Mutations in a minibinder designed against PemK

The target is the bacterial growth inhibitor PemK: MRRGDIVTVVIQGDYGKPRPALVIQSDLFSDHPSITILPITSDRRDGAPLFRLDVEPDAENGLRLPCQIMVDKAQTVRGEKIGDRIGRLTDDQMVAVNQALALWVGLG

The starting binder is: MKKLTPKQKRQYLVILEFQIKNARAALRRIERSGDKSADARKRKAYLRRRIAEFKRERREVAAQ

Predicted structure:
């Protein structure tokens, strides 16, 4: 499991259903018992481009529907909450993620 | 969210540029596929609307 992978995760408040999530934890910490992720939702909203990043399904990312990465909802979950790796984002897709994370956490 | 510092403005413009780039790539993939289904038409319409929104936001941020 590496930064940029899309995995399934059970997040509290999603009625216990596994949801796609983007791994944003540095690979330096890949052995850590917890994983920091951004939830991915198909319940898209317009007008929030700083903390809702559009991602279109493609062969590499494994998503079935157009989705948004929720930069404002970073969560750290225990590794046992992580299910399957379903794909990964391209480097071009990660550029926007990296900038949005920096802005969200005040590193801008 | 109100006023951005110059550094934050540059970061936001990078976000918007890559969001536009990635949406255009997705639109081109659908166009090249030749898929004429209703689902493909909806996805292309959505992508065009999102690109227009990102471009509008880019103009507004650049004018700050």
């Amino acid at each position: 499991m590496r930064r940029g992978d899309i995995v399934t995760v059970v997040i509290q408040g999603d009625y216990g259903k596994p949801r796609p999530a983007l791994v944003i934890q540095s690979d330096l910490f890949s052995d850590h018992p917890s994983i920091t992720i951004l939830p991915i939702t198909s319940d898209r909203r317009d007008g929030a481009p700083l903390f809702r990043l559009d991602v279109e399904p493609d062969a590499e990312n494994g998503l079935r529907l157009p989705c948004q990465i929720m930069v404002d909802k970073a969560q750290t979950v225990r590794g046992e909450k992580i299910g399957d790796r379903i794909g990964r984002l391209t480097d071009d897709q990660m550029v926007a993620v990296n900038q949005a994370l920096a802005l969200w956490v005040g590193l801008g | 969210m109100k006023k951005l510092t110059p550094k934050q403005k540059r970061q936001y413009l990078v976000i918007l540029e890559f969001q536009i780039k990635n949406a255009r790539a997705a639109l081109r993939r659908i166009e090249r596929s030749g898929d004429k289904s209703a689902d493909a038409r909806k996805r292309k319409a959505y992508l065009r609307r999102r690109i227009a929104e990102f471009k509008r936001e880019r103009r507004e941020v650049a004018a700050q």

All structures and binding effects described here are computed, not measured, and may be mistaken.

The first candidate is E57->W in the binder's second helix, where the glutamate rests against target P49. Against the starting design, which serves as the baseline, the mutation is predicted to leave binding about the same. The tryptophan reaches target L50 as well as P49, but binder M1 and Y12 lose contacts with these same residues, which may cancel the gain. The mutation is not kept.

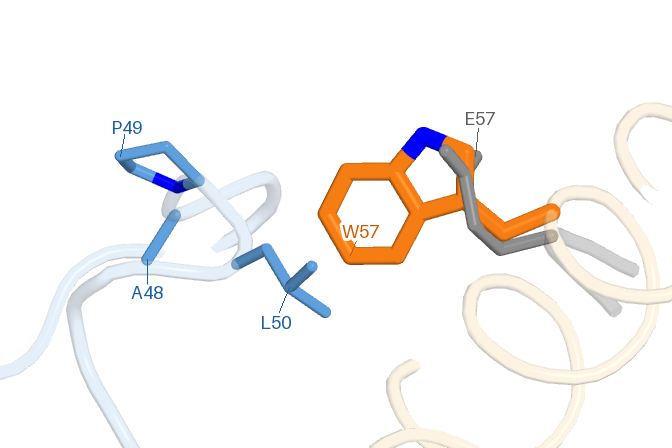
E57->W beside target A48, P49 and L50, with the old side chain gray, the new one orange and target residues blue. Throughout, dashed lines are the polar contacts of just the one model drawn; the discussion ignores those that don't recur across predictions.

Y46->R, also in the second helix, replaces a tyrosine that hydrogen bonds to target R44 and D54. The variant's predicted affinity increases. The arginine lies along target R44 and P66 and forms a salt bridge with target E56, which probably outweighs both the lost hydrogen bonds and the nearby positive charge of R44. This candidate becomes the baseline.

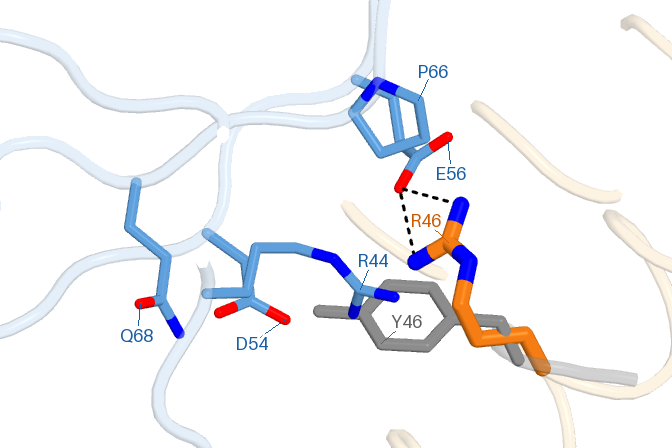
Y46->R with target R44, D54, E56, P66 and Q68.

R46->F puts an aromatic ring in place of that arginine and its link to target E56. The computed verdict on binding is much worse. The phenylalanine touches target R44 and R45 but can form neither the arginine's salt bridge nor the tyrosine's hydrogen bonds, suggesting that this polar site needs a polar partner. R46 stays.

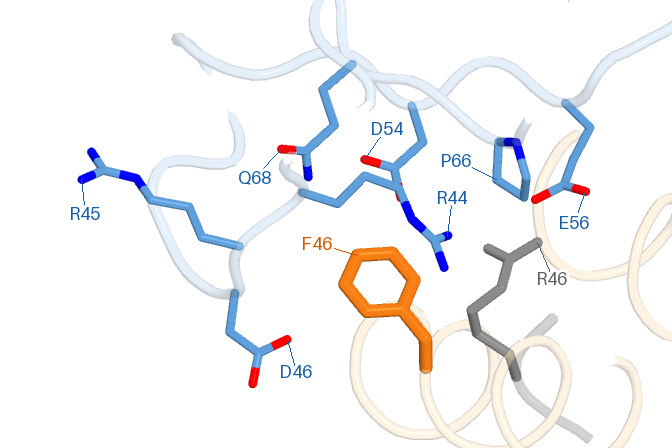
R46->F with target R44, D54, E56 and their neighbors.

K21->E + L47->I alters a first-helix lysine paired with target D92 and a second-helix leucine touching target E56. The variant is predicted to engage the target less strongly than the baseline does. I47 still touches E56, whereas E21 has no lasting contact. Reversing the charge beside an aspartate is the likelier cause, although neither mutation is tested alone. Both are dropped.

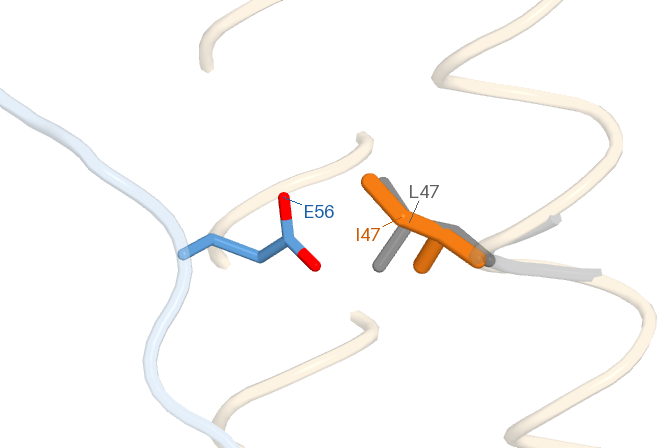
L47->I beside target E56.

F18->I changes a first-helix residue lying against D92 and V95 on a target helix. For binding, the mutation is predicted to be beneficial. The isoleucine keeps these contacts and adds target A96, while binder Q11 gains a hydrogen bond to target Q99. A compact, branched side chain may let the two helices sit together more snugly. The baseline now carries R46 and I18.

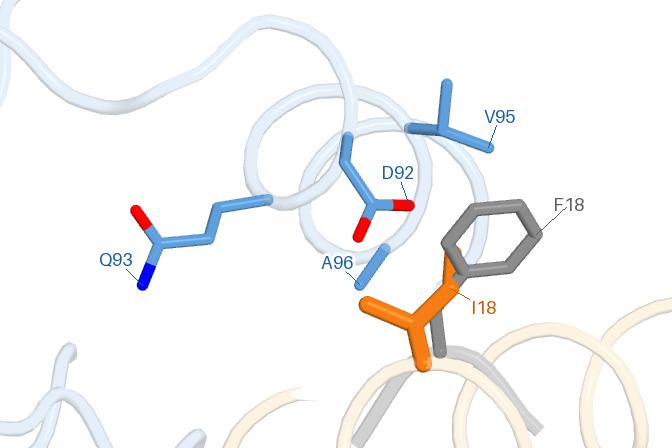
F18->I with target D92, Q93, V95 and A96.

Y12->F removes the hydroxyl from a first-helix tyrosine resting on P49 and L50 in a target loop. Against the baseline, it is predicted to leave the binder essentially unchanged. The ring keeps the same nonpolar partners, so the hydroxyl appears to contribute little. Y12 is retained.

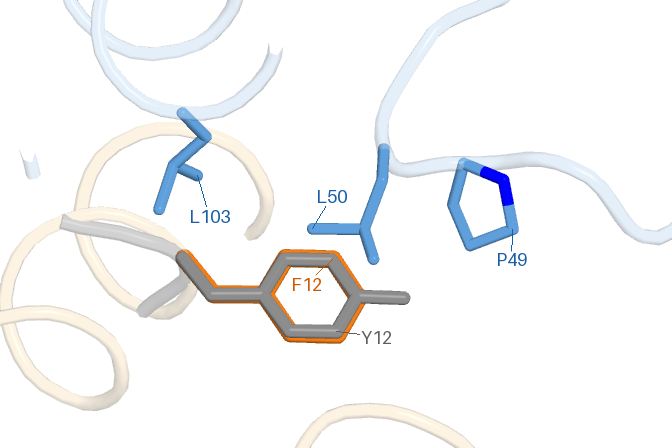
Y12->F with target P49, L50 and L103.

A26->N enlarges a first-helix alanine that touches target E56. The variant's modelled affinity is maintained. The asparagine also touches E56 but gains no hydrogen bond, so its amide seems to add nothing. The baseline stands.

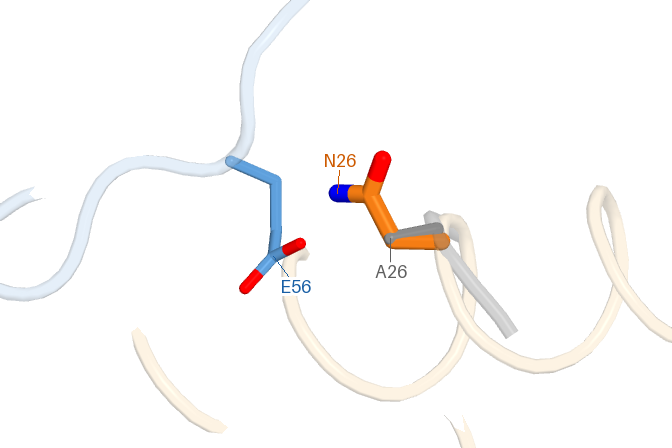
A26->N beside target E56.

Y12->N places a short polar side chain where the ring meets target P49 and L50. The predicted verdict is a large loss of binding. The asparagine hydrogen bonds to the backbone of target A48 instead, the binder shifts, and binder K7, Q8 and Q11 lose contacts with target G108, L103 and Q99, respectively. The ring probably helps hold the first helix in position. The mutation is discarded.

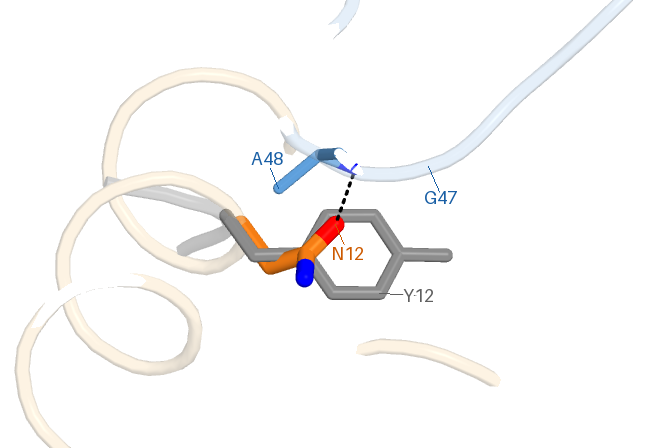
Y12->N with target G47 and A48, the old binder overlaid on the new pose.

L16->M + F54->Y changes two binder residues that graze target P49, with F54 also brushing target D54. The variant is expected to engage the target about as strongly as the baseline does. M16 remains peripheral, and Y54 hydrogen bonds to target D54, but binder Y12 and Q19 lose touch with target P49 and L53, possibly offsetting the new bond. Neither mutation is kept.

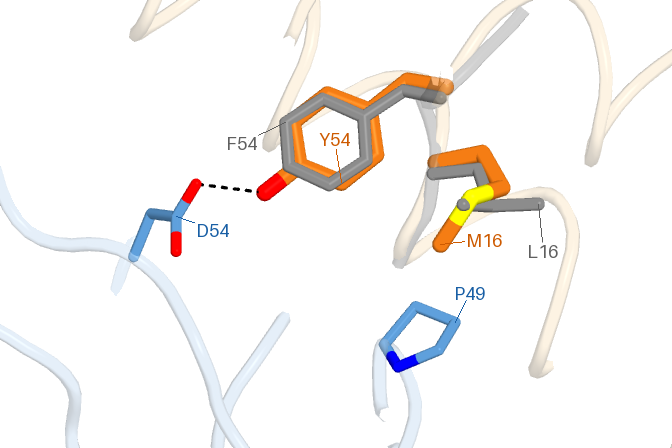
L16->M + F54->Y with target P49 and D54.

I18->E + R46->K replaces the isoleucine against target D92, V95 and A96 and the arginine paired with target E56. For binding, the combination is predicted to be harmful. E18 keeps only A96 and brings a negative charge toward D92. K46 makes no stable contact despite its positive charge, perhaps because it lacks arginine's reach and broad guanidinium group. Either change could be responsible, and both are dropped.

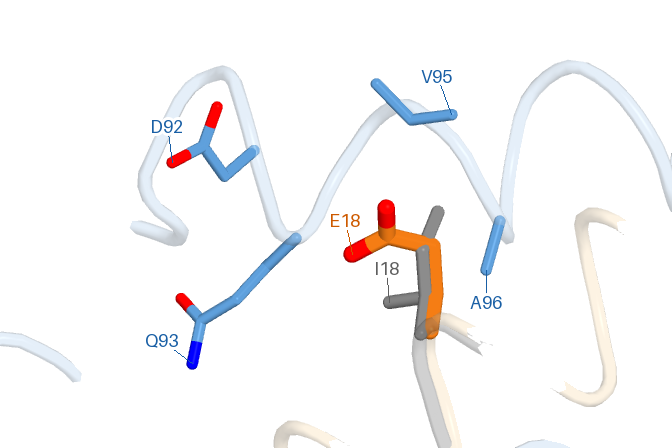
I18->E with target D92, Q93, V95 and A96.

R43->N + E57->W alters the second helix, where R43 forms a salt bridge with target E56 and touches target P57, and E57 only skims target P49. Against the baseline, the pair is predicted to give a better binder. W57 sits more fully on P49, while N43 gives up the salt bridge and merely grazes target P66. These contacts do not readily explain the gain. E57->W alone was neutral on an earlier baseline, so the credit cannot be assigned. Both mutations join R46 and I18 in the new baseline.

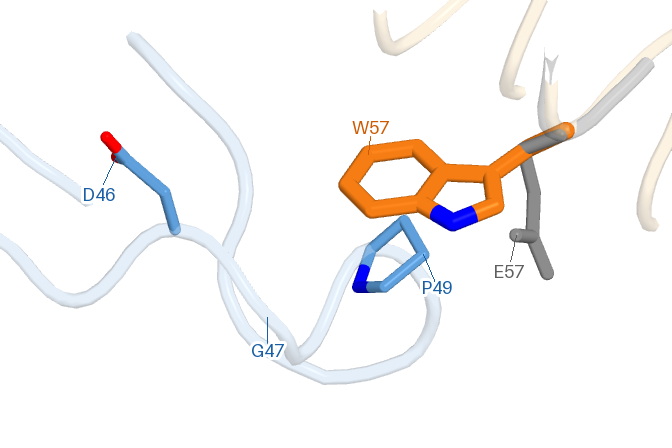
E57->W with target D46, G47 and P49.

Y12->R + R46->Y exchanges the ring on target P49 and L50 for an arginine, and the arginine paired with target E56 for the original tyrosine. The variant's predicted affinity falls sharply. R12 touches only L50, and Y46 hydrogen bonds to target D54 and Q68 but has no salt bridge. Given the earlier single mutations at these positions, both changes may contribute. The baseline is unchanged.

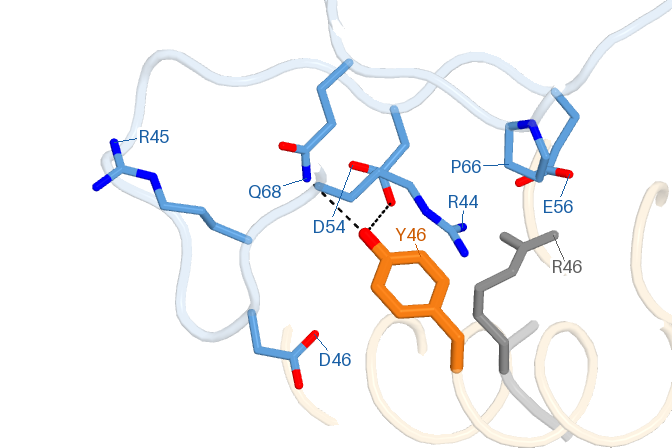
R46->Y with target R44, D54, E56, Q68 and their neighbors.

I15->F enlarges a first-helix residue set against target Q99 and A100. The computed verdict is greatly worsened binding. The phenylalanine contacts target F51 instead, and binder K7, Q8 and Q11 lose interactions with target L107, G108 and Q99, respectively. The ring is probably too bulky for the isoleucine's place and disturbs the fit of the helix. I15 stays.

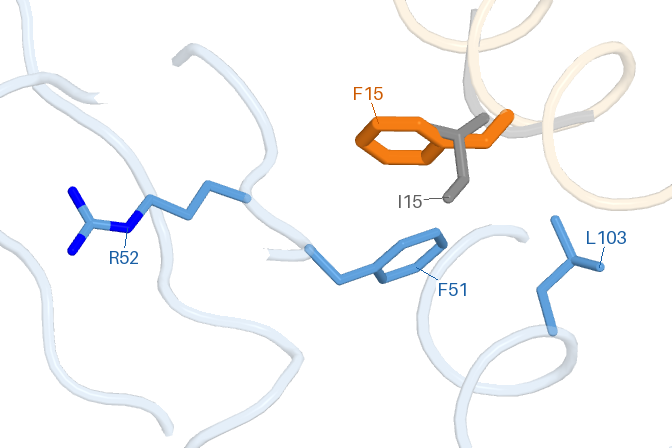
I15->F with target F51, R52 and L103, the old binder overlaid on the new pose.

L16->M is next made alone, at a leucine with no persistent target contact in this baseline. The variant is predicted to engage the target about as strongly as before. The methionine reaches target P49, but binder K7, Q8 and Q11 lose contacts with target L107 and G108, so the gain and losses may balance. It is not carried forward.

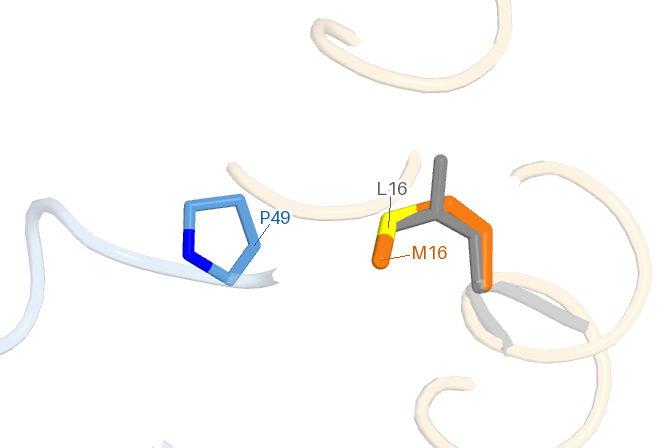
L16->M beside target P49.

Y12->E puts an acidic side chain where the tyrosine covers target P49 and L50. For binding, it is predicted to be very harmful. The glutamate keeps only L50, the binder moves, and binder K7 loses its hold on target L107 and G108. As with asparagine, a polar group appears to be a poor substitute for the ring on this nonpolar patch. Y12 remains.

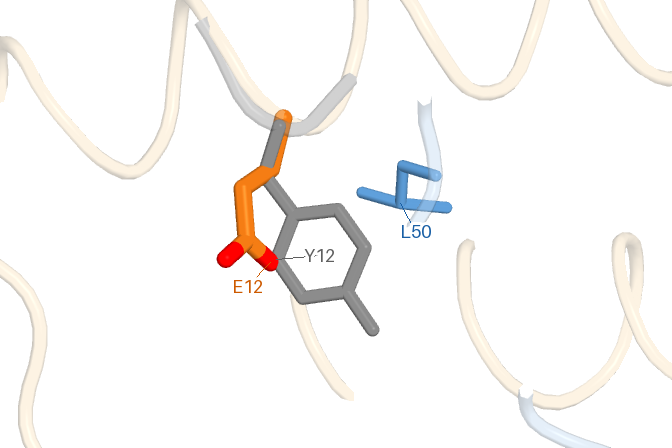
Y12->E beside target L50, the old binder overlaid on the new pose.

Y12->V + L47->E changes the same tyrosine and the leucine touching target E56. Against the baseline, the pair is predicted to give a far poorer binder. V12 reaches target L50 but not P49. E47 forms a salt bridge with target R44 but lies near the acidic target residues D54 and E56, and binder R46 loses its own bridge to E56. Lost ring contact and charge repulsion are both plausible causes, and neither mutation is kept.

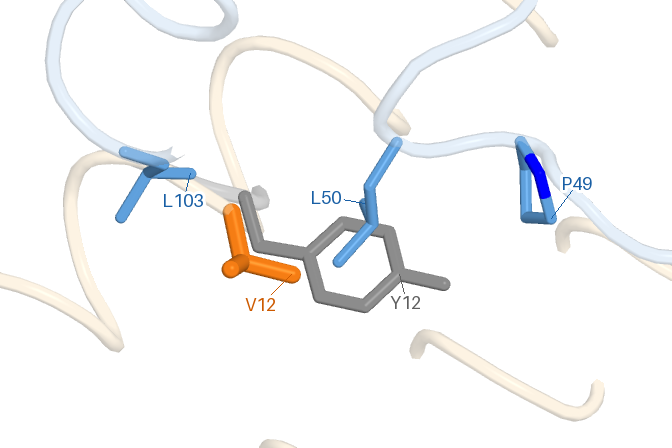
Y12->V with target P49, L50 and L103.

Q11->Y replaces a first-helix glutamine that hydrogen bonds to target Q99 and touches target L103 and G108. The variant's modelled affinity decreases. The tyrosine adds contact with target A102 but loses the hydrogen bond, and binder K7 loses its bond to the backbone of target L107. The extra surface apparently does not repay these losses, and Q11 is retained.

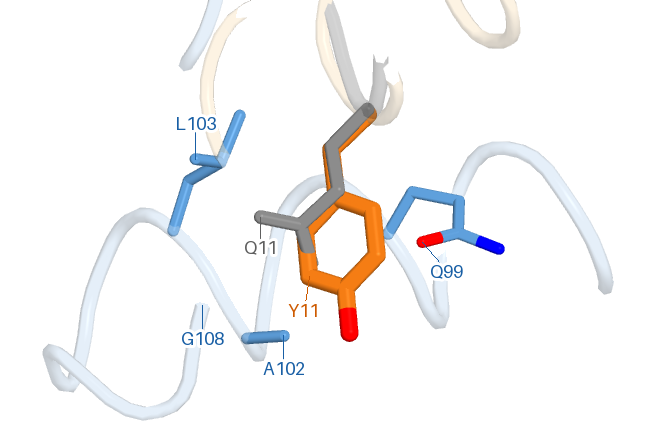
Q11->Y with target Q99, A102, L103 and G108.

A26->I + R29->A changes the alanine against target E56 and a first-helix arginine that lightly touches target E56 and P57. The predicted verdict is weaker binding. I26 still touches E56, while A29 has no stable contact. Removing a positive charge near this acidic loop could be costly, as could placing a larger hydrophobic group against it, but the two effects are not separated. Both mutations are dropped.

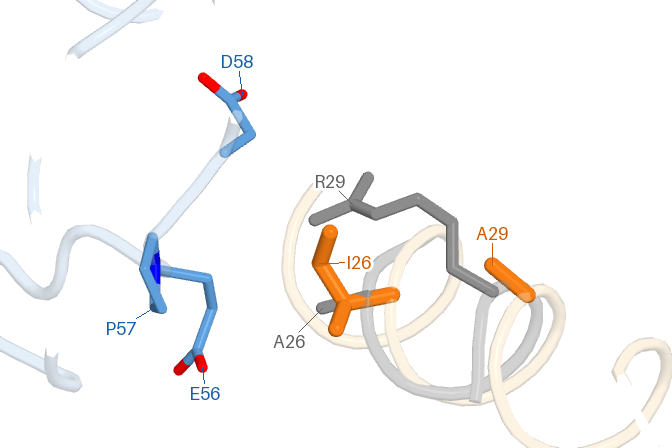
A26->I + R29->A with target E56, P57 and D58.

The best design carries F18->I + R43->N + Y46->R + E57->W. It is predicted to bind far better than the starting design, with a confidently modelled interface: MKKLTPKQKRQYLVILEIQIKNARAALRRIERSGDKSADARKNKARLRRRIAEFKRWRREVAAQ

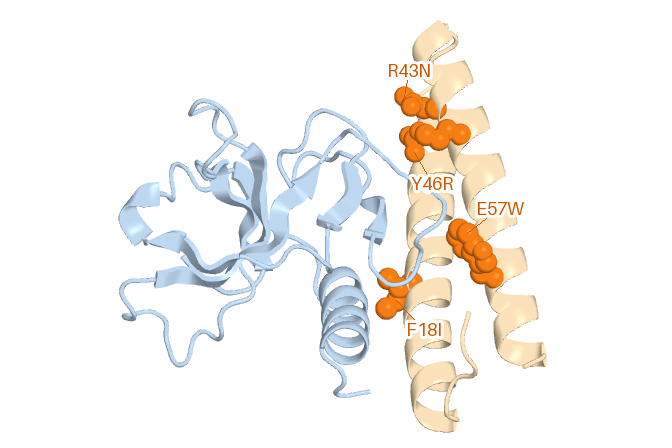
The final complex, with the target pale blue, the binder pale orange and side chains that differ from the start as orange spheres.

The predictions favor a binder whose first helix fits closely against the target helix running from D92 to L103. Isoleucine suits binder positions 15 and 18, where phenylalanine does worse, and glutamine at 11 supplies a hydrogen bond to target Q99. Binder position 12 favors an aromatic ring, tyrosine or phenylalanine, over target P49 and L50. Every candidate lacking that ring is predicted to bind far more weakly.

The target's acidic residues are best met by basic ones in these models: binder R46 with target E56 and, on less direct evidence, binder K21 with target D92. Binder R50 also pairs with target D46 and D54, though it is never varied. N43 and W57 are favored as a pair, while binder positions 16, 26 and 54 tolerate modest changes without predicted gain. The predictions argue against aromatic side chains at binder positions 11, 15 and 46 and, from paired mutations only, against glutamate at 18, 21 or 47, close to the target's own negative charges.